The target is a MalT-like TPR region domain-containing protein from a Pirellulaceae bacterium: MADAPFDLLRAQRWFAVECNNAAWELLEKPNRTADETERMLHSAHASVHHWLAVGNELNRLRGMVLLANVYAGEGLSEGAVRYAELALALSEAAGEAQSPFDRATTLAAASRAYSLSGERENAQRFRALARQSAEKLEADDRPVFDQLCPSV

The starting nanobody, numbered sequentially along its chain, is: DVQLQESGGGSVQAGGSLTLSCTASGLEYGPYLSGWYRQAPGKERELIATITAFGRTNYKDSVQGRFIITRDNTGDNTKSTVTLQMNRLKPEDTAVYYCNTFNMWDGKSTWGQGTRVTVSS

Backbone model:
Amino acid sequence: MADAPFDLLRAQRWFAVECNNAAWELLEKPNRTADETERMLHSAHASVHHWLAVGNELNRLRGMVLLANVYAGEGLSEGAVRYAELALALSEAAGEAQSPFDRATTLAAASRAYSLSGERENAQRFRALARQSAEKLEADDRPVFDQLCPSV
Amino acid sequence: DVQLQESGGGSVQAGGSLTLSCTASGLEYGPYLSGWYRQAPGKERELIATITAFGRTNYKDSVQGRFIITRDNTGDNTKSTVTLQMNRLKPEDTAVYYCNTFNMWDGKSTWGQGTRVTVSS
């Protein structure tokens, strides 16, 4: 197989980032059209696809959190739970390599996913863990986390 | 690396207006939350207004209706200008105002050096 006519590693990283940003932009949109919903989901999966090829463990963790959030944003509880549980596994393995923000948002995504699936006890447990983890955020960053994760 | 430059501070009489500006460079395209914090003498720094990359705003109750945060992303996507229009200023608004960007990807904050606002009675 011939080499790509461009720097393949750089291109994959670029698309991983651009697709992540496109998915987040659409997730913030309050009334997505059907086409925008499809583009959001495709962008989130495309981003993760590239991170699986060229990313590190934290890239993969953040990709699974993105997927959990886009599925939760569409009320797709099975997908939200699937990707939240993959994110939890990666977060557990990452330990101290992850930031407090990574841990808190992972736990928040899990709480949201379980709430959507009707798993009330798990939703409450992960909400409490997310709040506890958020206490490790810098004091100036805590209000930002509260705005990004309001159900926590 | 992201770099922030604040401007527009100064002194004004109560009831007056000021416009603060924050120019960011070195941004990645997408998910930055931009904000203004302030710190009055002897007080903790407080978040007063935020705007997402896509225009959603939030305000602290003490400034709601008087302050307006806006964002201009025209031109180069690695740069943006965030503006805080401060109306009907009160002596209690006297503080150093800090521009902040919060990278929603990794949770990292970048801070400006601060710009002083003084509101006289």

All structures and binding effects described here are computed rather than measured.

Is Tyr29Phe + Asn58Thr + Gly107Arg + Ser109Thr deleterious to binding of the target?

Yes, it is predicted to be deleterious, so the starting design remains the template. Phe29 gains contact with target Trp14 and Val17, but Thr58 gives up target Gln147. Arg107 pairs with target Asp102 while approaching the like-charged Arg62, and Thr109 loses the hydrogen bond to target Asp141. The binder shifts, and its framework residues Tyr37 and Arg45 release target Asp140. No single replacement can be blamed.

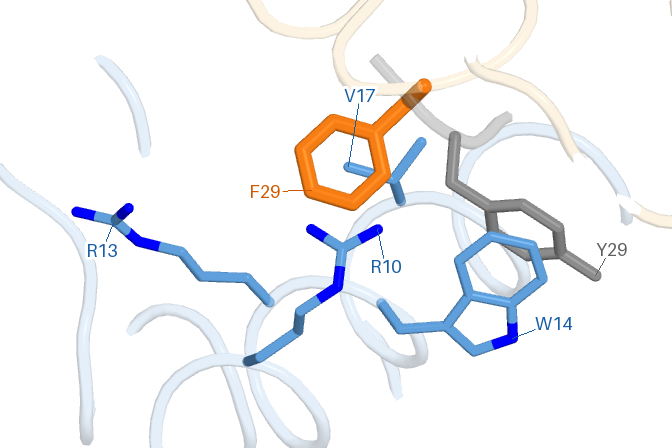
Tyr29Phe near target Trp14 and Val17, with the old binder laid onto the new pose, the old side chain gray, the new one orange and target residues blue. The close-ups each come from a single predicted structure, whose polar contacts are dashed; the text goes by what most predictions agree on, which may be fewer bonds.

Verdict on Phe102Trp?

Strongly detrimental, by prediction. Binder Phe102, in CDR3, lies against target Phe101, Asp141 and Val144. With tryptophan, no reliable complex emerges, perhaps because the larger ring does not fit.

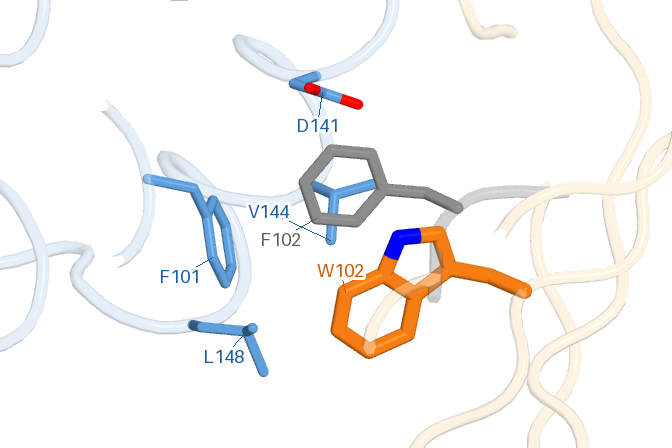
Phe102Trp with target Phe101, Asp141, Val144 and Leu148.

Would you keep the Gly107Asp variant or drop it?

Drop it; predicted binding suffers badly. Gly107 only grazes target Phe101 and Asp141, and the variant cannot be placed with confidence. Aspartate may be repelled by nearby target acids, or the loop may need glycine's flexibility.

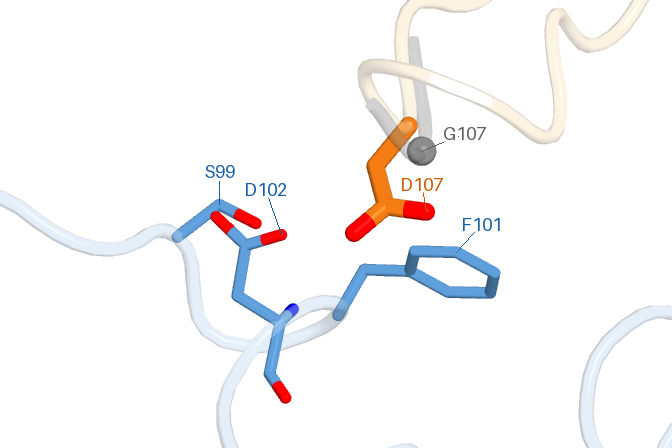
Gly107Asp, laid onto the template's pose, near target Ser99, Phe101 and Asp102.

With the Ser109Val variant, does the binder become less sticky toward the target?

Yes, much less sticky in the model, with no dependable binding arrangement. Ser109 hydrogen-bonds to target Asp141. Valine cannot, and is probably too short to compensate by reaching nonpolar surface.

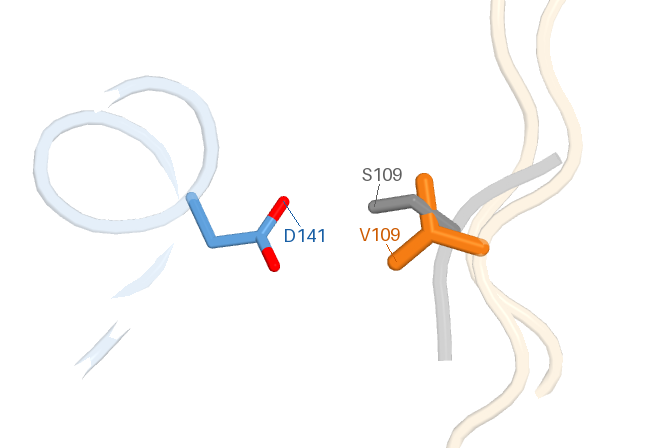
Ser109Val, laid onto the template's pose, beside target Asp141.

How would Met104Arg change the interaction with the target?

It is expected to strengthen it, and this variant becomes the template. Met104, in CDR3, touches target Leu148. Arginine keeps that contact, lies against target Trp24 and forms a salt bridge with target Glu28. Its long, positively tipped chain seems suited to a surface that mixes nonpolar and acidic groups.

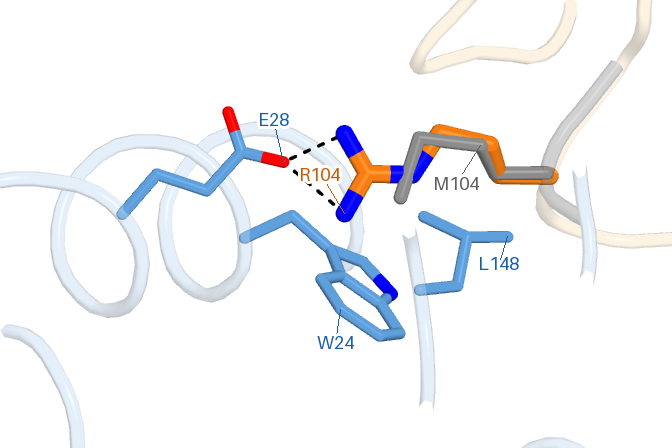
Met104Arg with target Trp24, Glu28 and Leu148.

Is Phe102Tyr deleterious to binding?

Yes, severely so in the prediction. Binder Phe102 rests on target Phe101 and Val144, and adding just a hydroxyl leaves no credible pose. Together with the tryptophan result, this suggests a snug site with little tolerance for extra bulk or polarity.

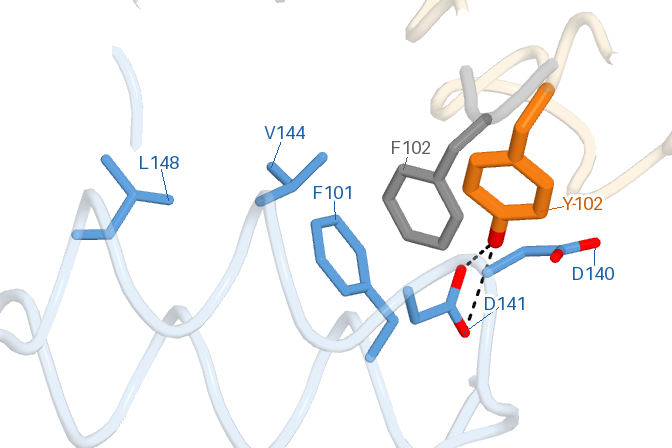
Phe102Tyr with target Phe101, Asp141 and Val144.

What is the verdict on Thr52Tyr?

Neutral, as computed, so the template stands. Thr52, in CDR2, now only brushes target Glu28. Tyrosine contacts target Glu25 instead, but the binder adopts a different pose with no net benefit.

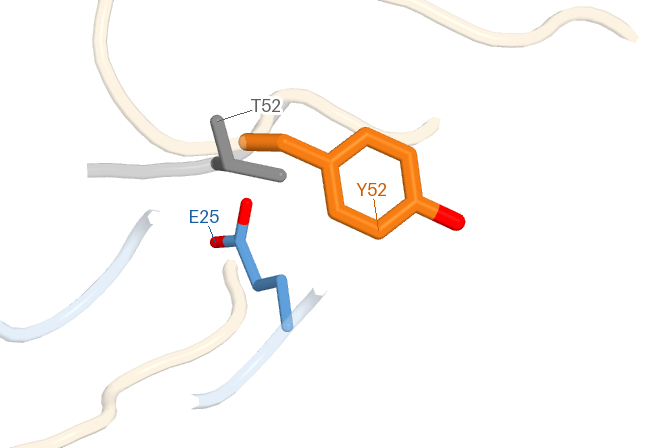
Thr52Tyr near target Glu25, with the old binder laid onto the new pose.

Would you keep or drop Tyr29Lys + Thr50Ser + Phe54Gln + Phe102Leu?

Drop it; modelled binding falls sharply, and the binder's placement becomes uncertain. In the template, Tyr29 meets target Val17, Thr50 hydrogen-bonds to target Gln147, Phe54 covers target Glu25 and Glu28, and Phe102 sits on target Phe101 and Val144. Removing three aromatic rings plausibly costs too much packing, though the individual effects cannot be separated.

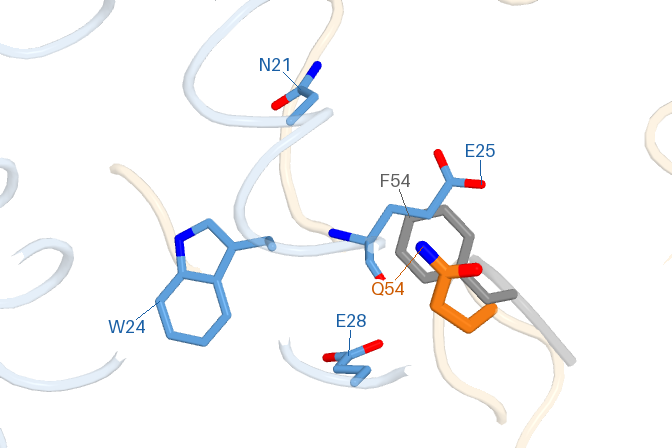
Phe54Gln, laid onto the template's pose, near target Trp24, Glu25 and Glu28.

Does Leu33Ile make the binder less sticky?

No, it is predicted to become stickier, and the template now carries Ile33. Leucine at this CDR1 position touches target Val144, whereas isoleucine reaches both Val144 and Leu148. Binder Phe54 also gains target Trp24 and binder Phe102 regains target Asp141, although binder Trp105 loses a backbone hydrogen bond to target Arg62. The different branching probably fits this nonpolar patch better.

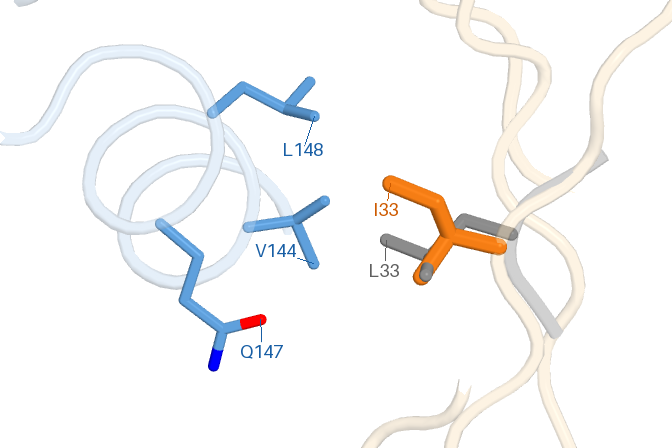
Leu33Ile with target Val144, Gln147 and Leu148.

How would Gly30Thr + Tyr32Phe + Phe54Trp + Ser109Phe change the interaction?

It is computed to strengthen it greatly, and all four replacements enter the template. Position 30 loses a backbone hydrogen bond to target Asn20, but Phe32 settles on target Trp24 and Leu148, where tyrosine had no stable contact. Trp54 retains target Trp24, Glu25 and Glu28, adds Asn21 and hydrogen-bonds to Glu28. Phe109 trades serine's hydrogen bond for packing against target Phe101, Asp141 and Val144.

The pose shifts, and binder Arg104 now forms a salt bridge with target Asp102 and a hydrogen bond with target Thr105, despite the nearby positive charge of target Arg62. Broader aromatic packing is a likely explanation for the gain, but the credit belongs to the set.

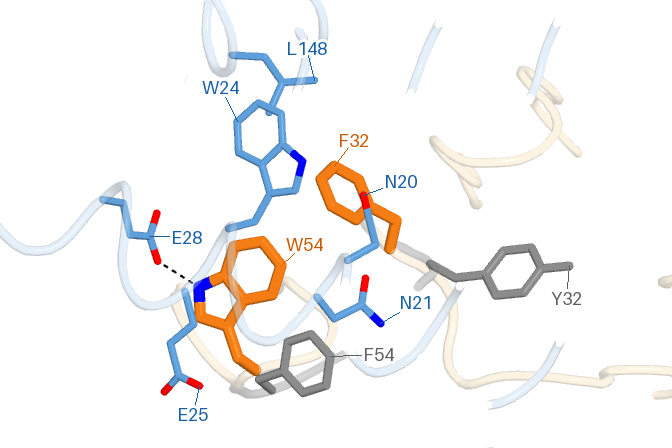
Phe54Trp and Tyr32Phe near target Asn21, Trp24, Glu28 and Leu148, with the old binder laid onto the new pose.

Is Thr50Ile deleterious to binding?

Yes, the prediction is weaker binding. Thr50, in CDR2, hydrogen-bonds to target Gln147, whereas isoleucine can only lean against it. Binder Ile33 also loses target Leu148. The hydroxyl appears more useful beside this amide than extra nonpolar bulk.

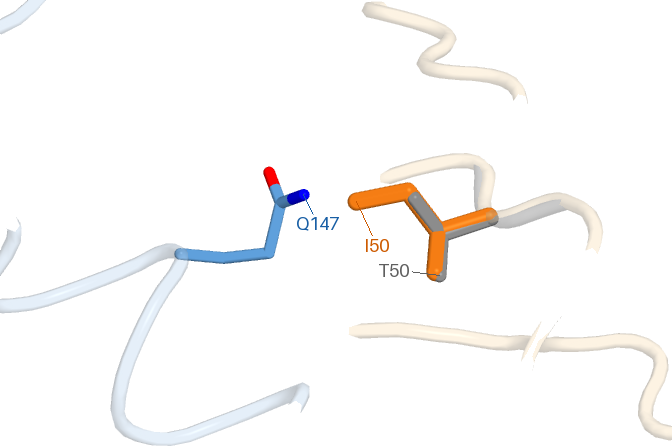
Thr50Ile beside target Gln147.

Verdict on Phe32Tyr + Trp54Phe + Arg104Met + Phe109Ser?

Highly detrimental in the model. These replacements restore four starting residues. Tyr32 loses target Trp24 and Leu148, and Phe54 keeps its packing but lacks the hydrogen bond to target Glu28. Met104 touches target Trp24 in place of arginine's bonds to Asp102 and Thr105. Ser109 recovers its bond to target Asp141 but abandons Phe101 and Val144. The four matter as a group, though not necessarily equally.

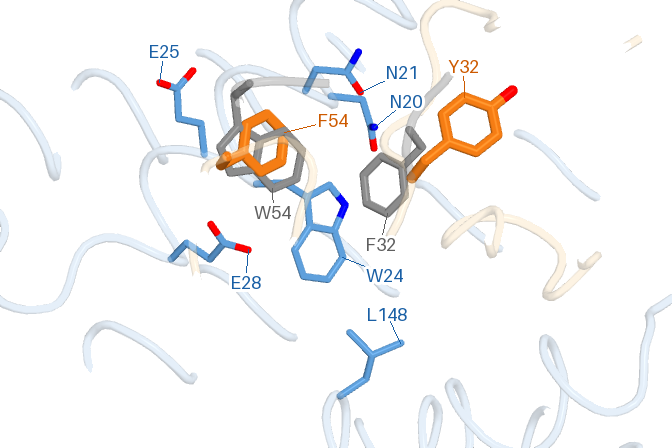
Trp54Phe and Phe32Tyr with target Asn21, Trp24, Glu28 and Leu148.

Would you keep the Trp54Tyr variant or drop it?

Either way; predicted binding hardly shifts, and the template retains tryptophan. Tyrosine contacts target Asn21, Ala22 and Glu25, giving up Trp24 and Glu28, while small contacts rearrange elsewhere. Tryptophan's hydrogen bond to target Glu28 therefore seems dispensable.

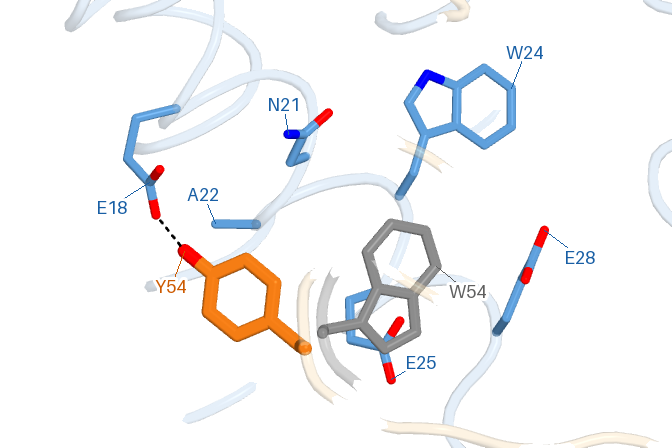
Trp54Tyr with target Asn21, Ala22, Trp24, Glu25 and Glu28.

With Phe109Gln, does the binder become less sticky?

Yes, it is expected to be far less sticky. Glutamine hydrogen-bonds to target Asp141 and the backbone of Asp140, but loses the ring's packing on target Phe101 and Val144. This single replacement suggests that covering the nonpolar patch is worth more than polar bonds at its edge.

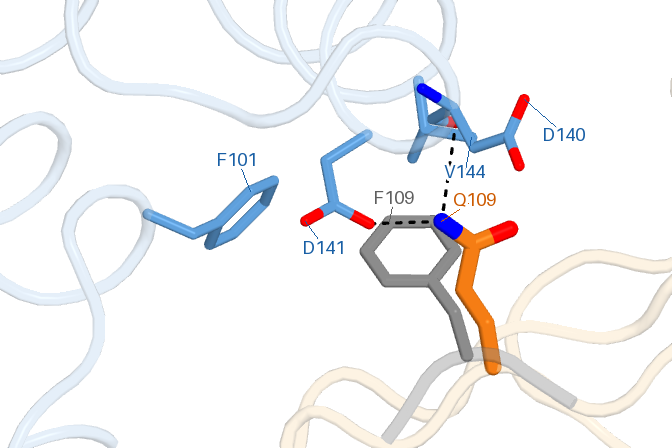
Phe109Gln with target Phe101, Asp140, Asp141 and Val144.

How would Asp106Lys change the interaction?

It would weaken it drastically, according to the model, which finds no convincing pose. Asp106, in CDR3, makes only glancing contact with target Arg62, so lost packing explains little. Placing a positive charge near that arginine, with binder Arg104 already close, may be the cause.

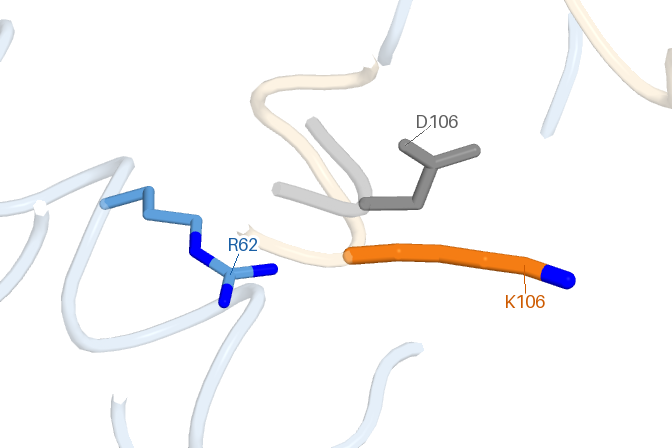
Asp106Lys near target Arg62.

The best design overall carries Gly30Thr + Tyr32Phe + Leu33Ile + Phe54Trp + Met104Arg + Ser109Phe. It is predicted to bind far better than the start, through a confidently modelled interface: DVQLQESGGGSVQAGGSLTLSCTASGLEYTPFISGWYRQAPGKERELIATITAWGRTNYKDSVQGRFIITRDNTGDNTKSTVTLQMNRLKPEDTAVYYCNTFNRWDGKFTWGQGTRVTVSS

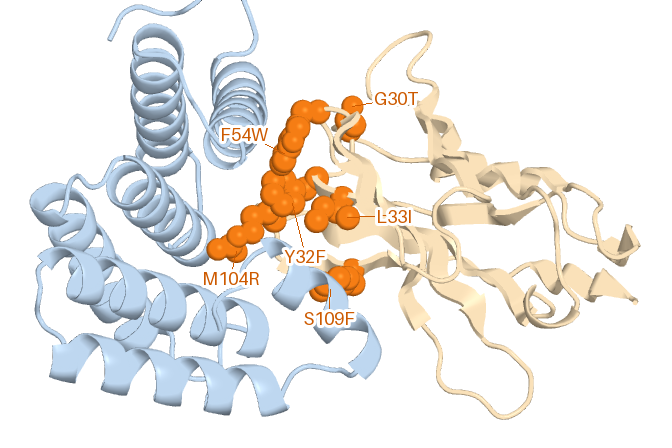
The final complex, with the target pale blue, the binder pale orange and side chains that differ from the start as orange spheres.

Against this target, the predictions favor nonpolar packing on the helices, supported by well-placed polar bonds. Binder Phe102 and Phe109 cover target Phe101 and Val144, while binder Phe32 and Ile33 cover target Leu148, with Phe32 also reaching Trp24. Binder position 54 accepts tryptophan or tyrosine. Among the polar partners, the predictions favor binder Thr50 for target Gln147 and binder Arg104 within reach of a target acid. Binder Trp105, against target Val17 and Trp51, and binder Tyr37 and Arg45, on target Asp140, also contribute contacts but are never replaced here.

The predictions argue against enlarging binder Phe102 or giving it a hydroxyl, putting valine or glutamine at 109, substituting isoleucine at 50, placing aspartate at 107 and reversing the charge at 106.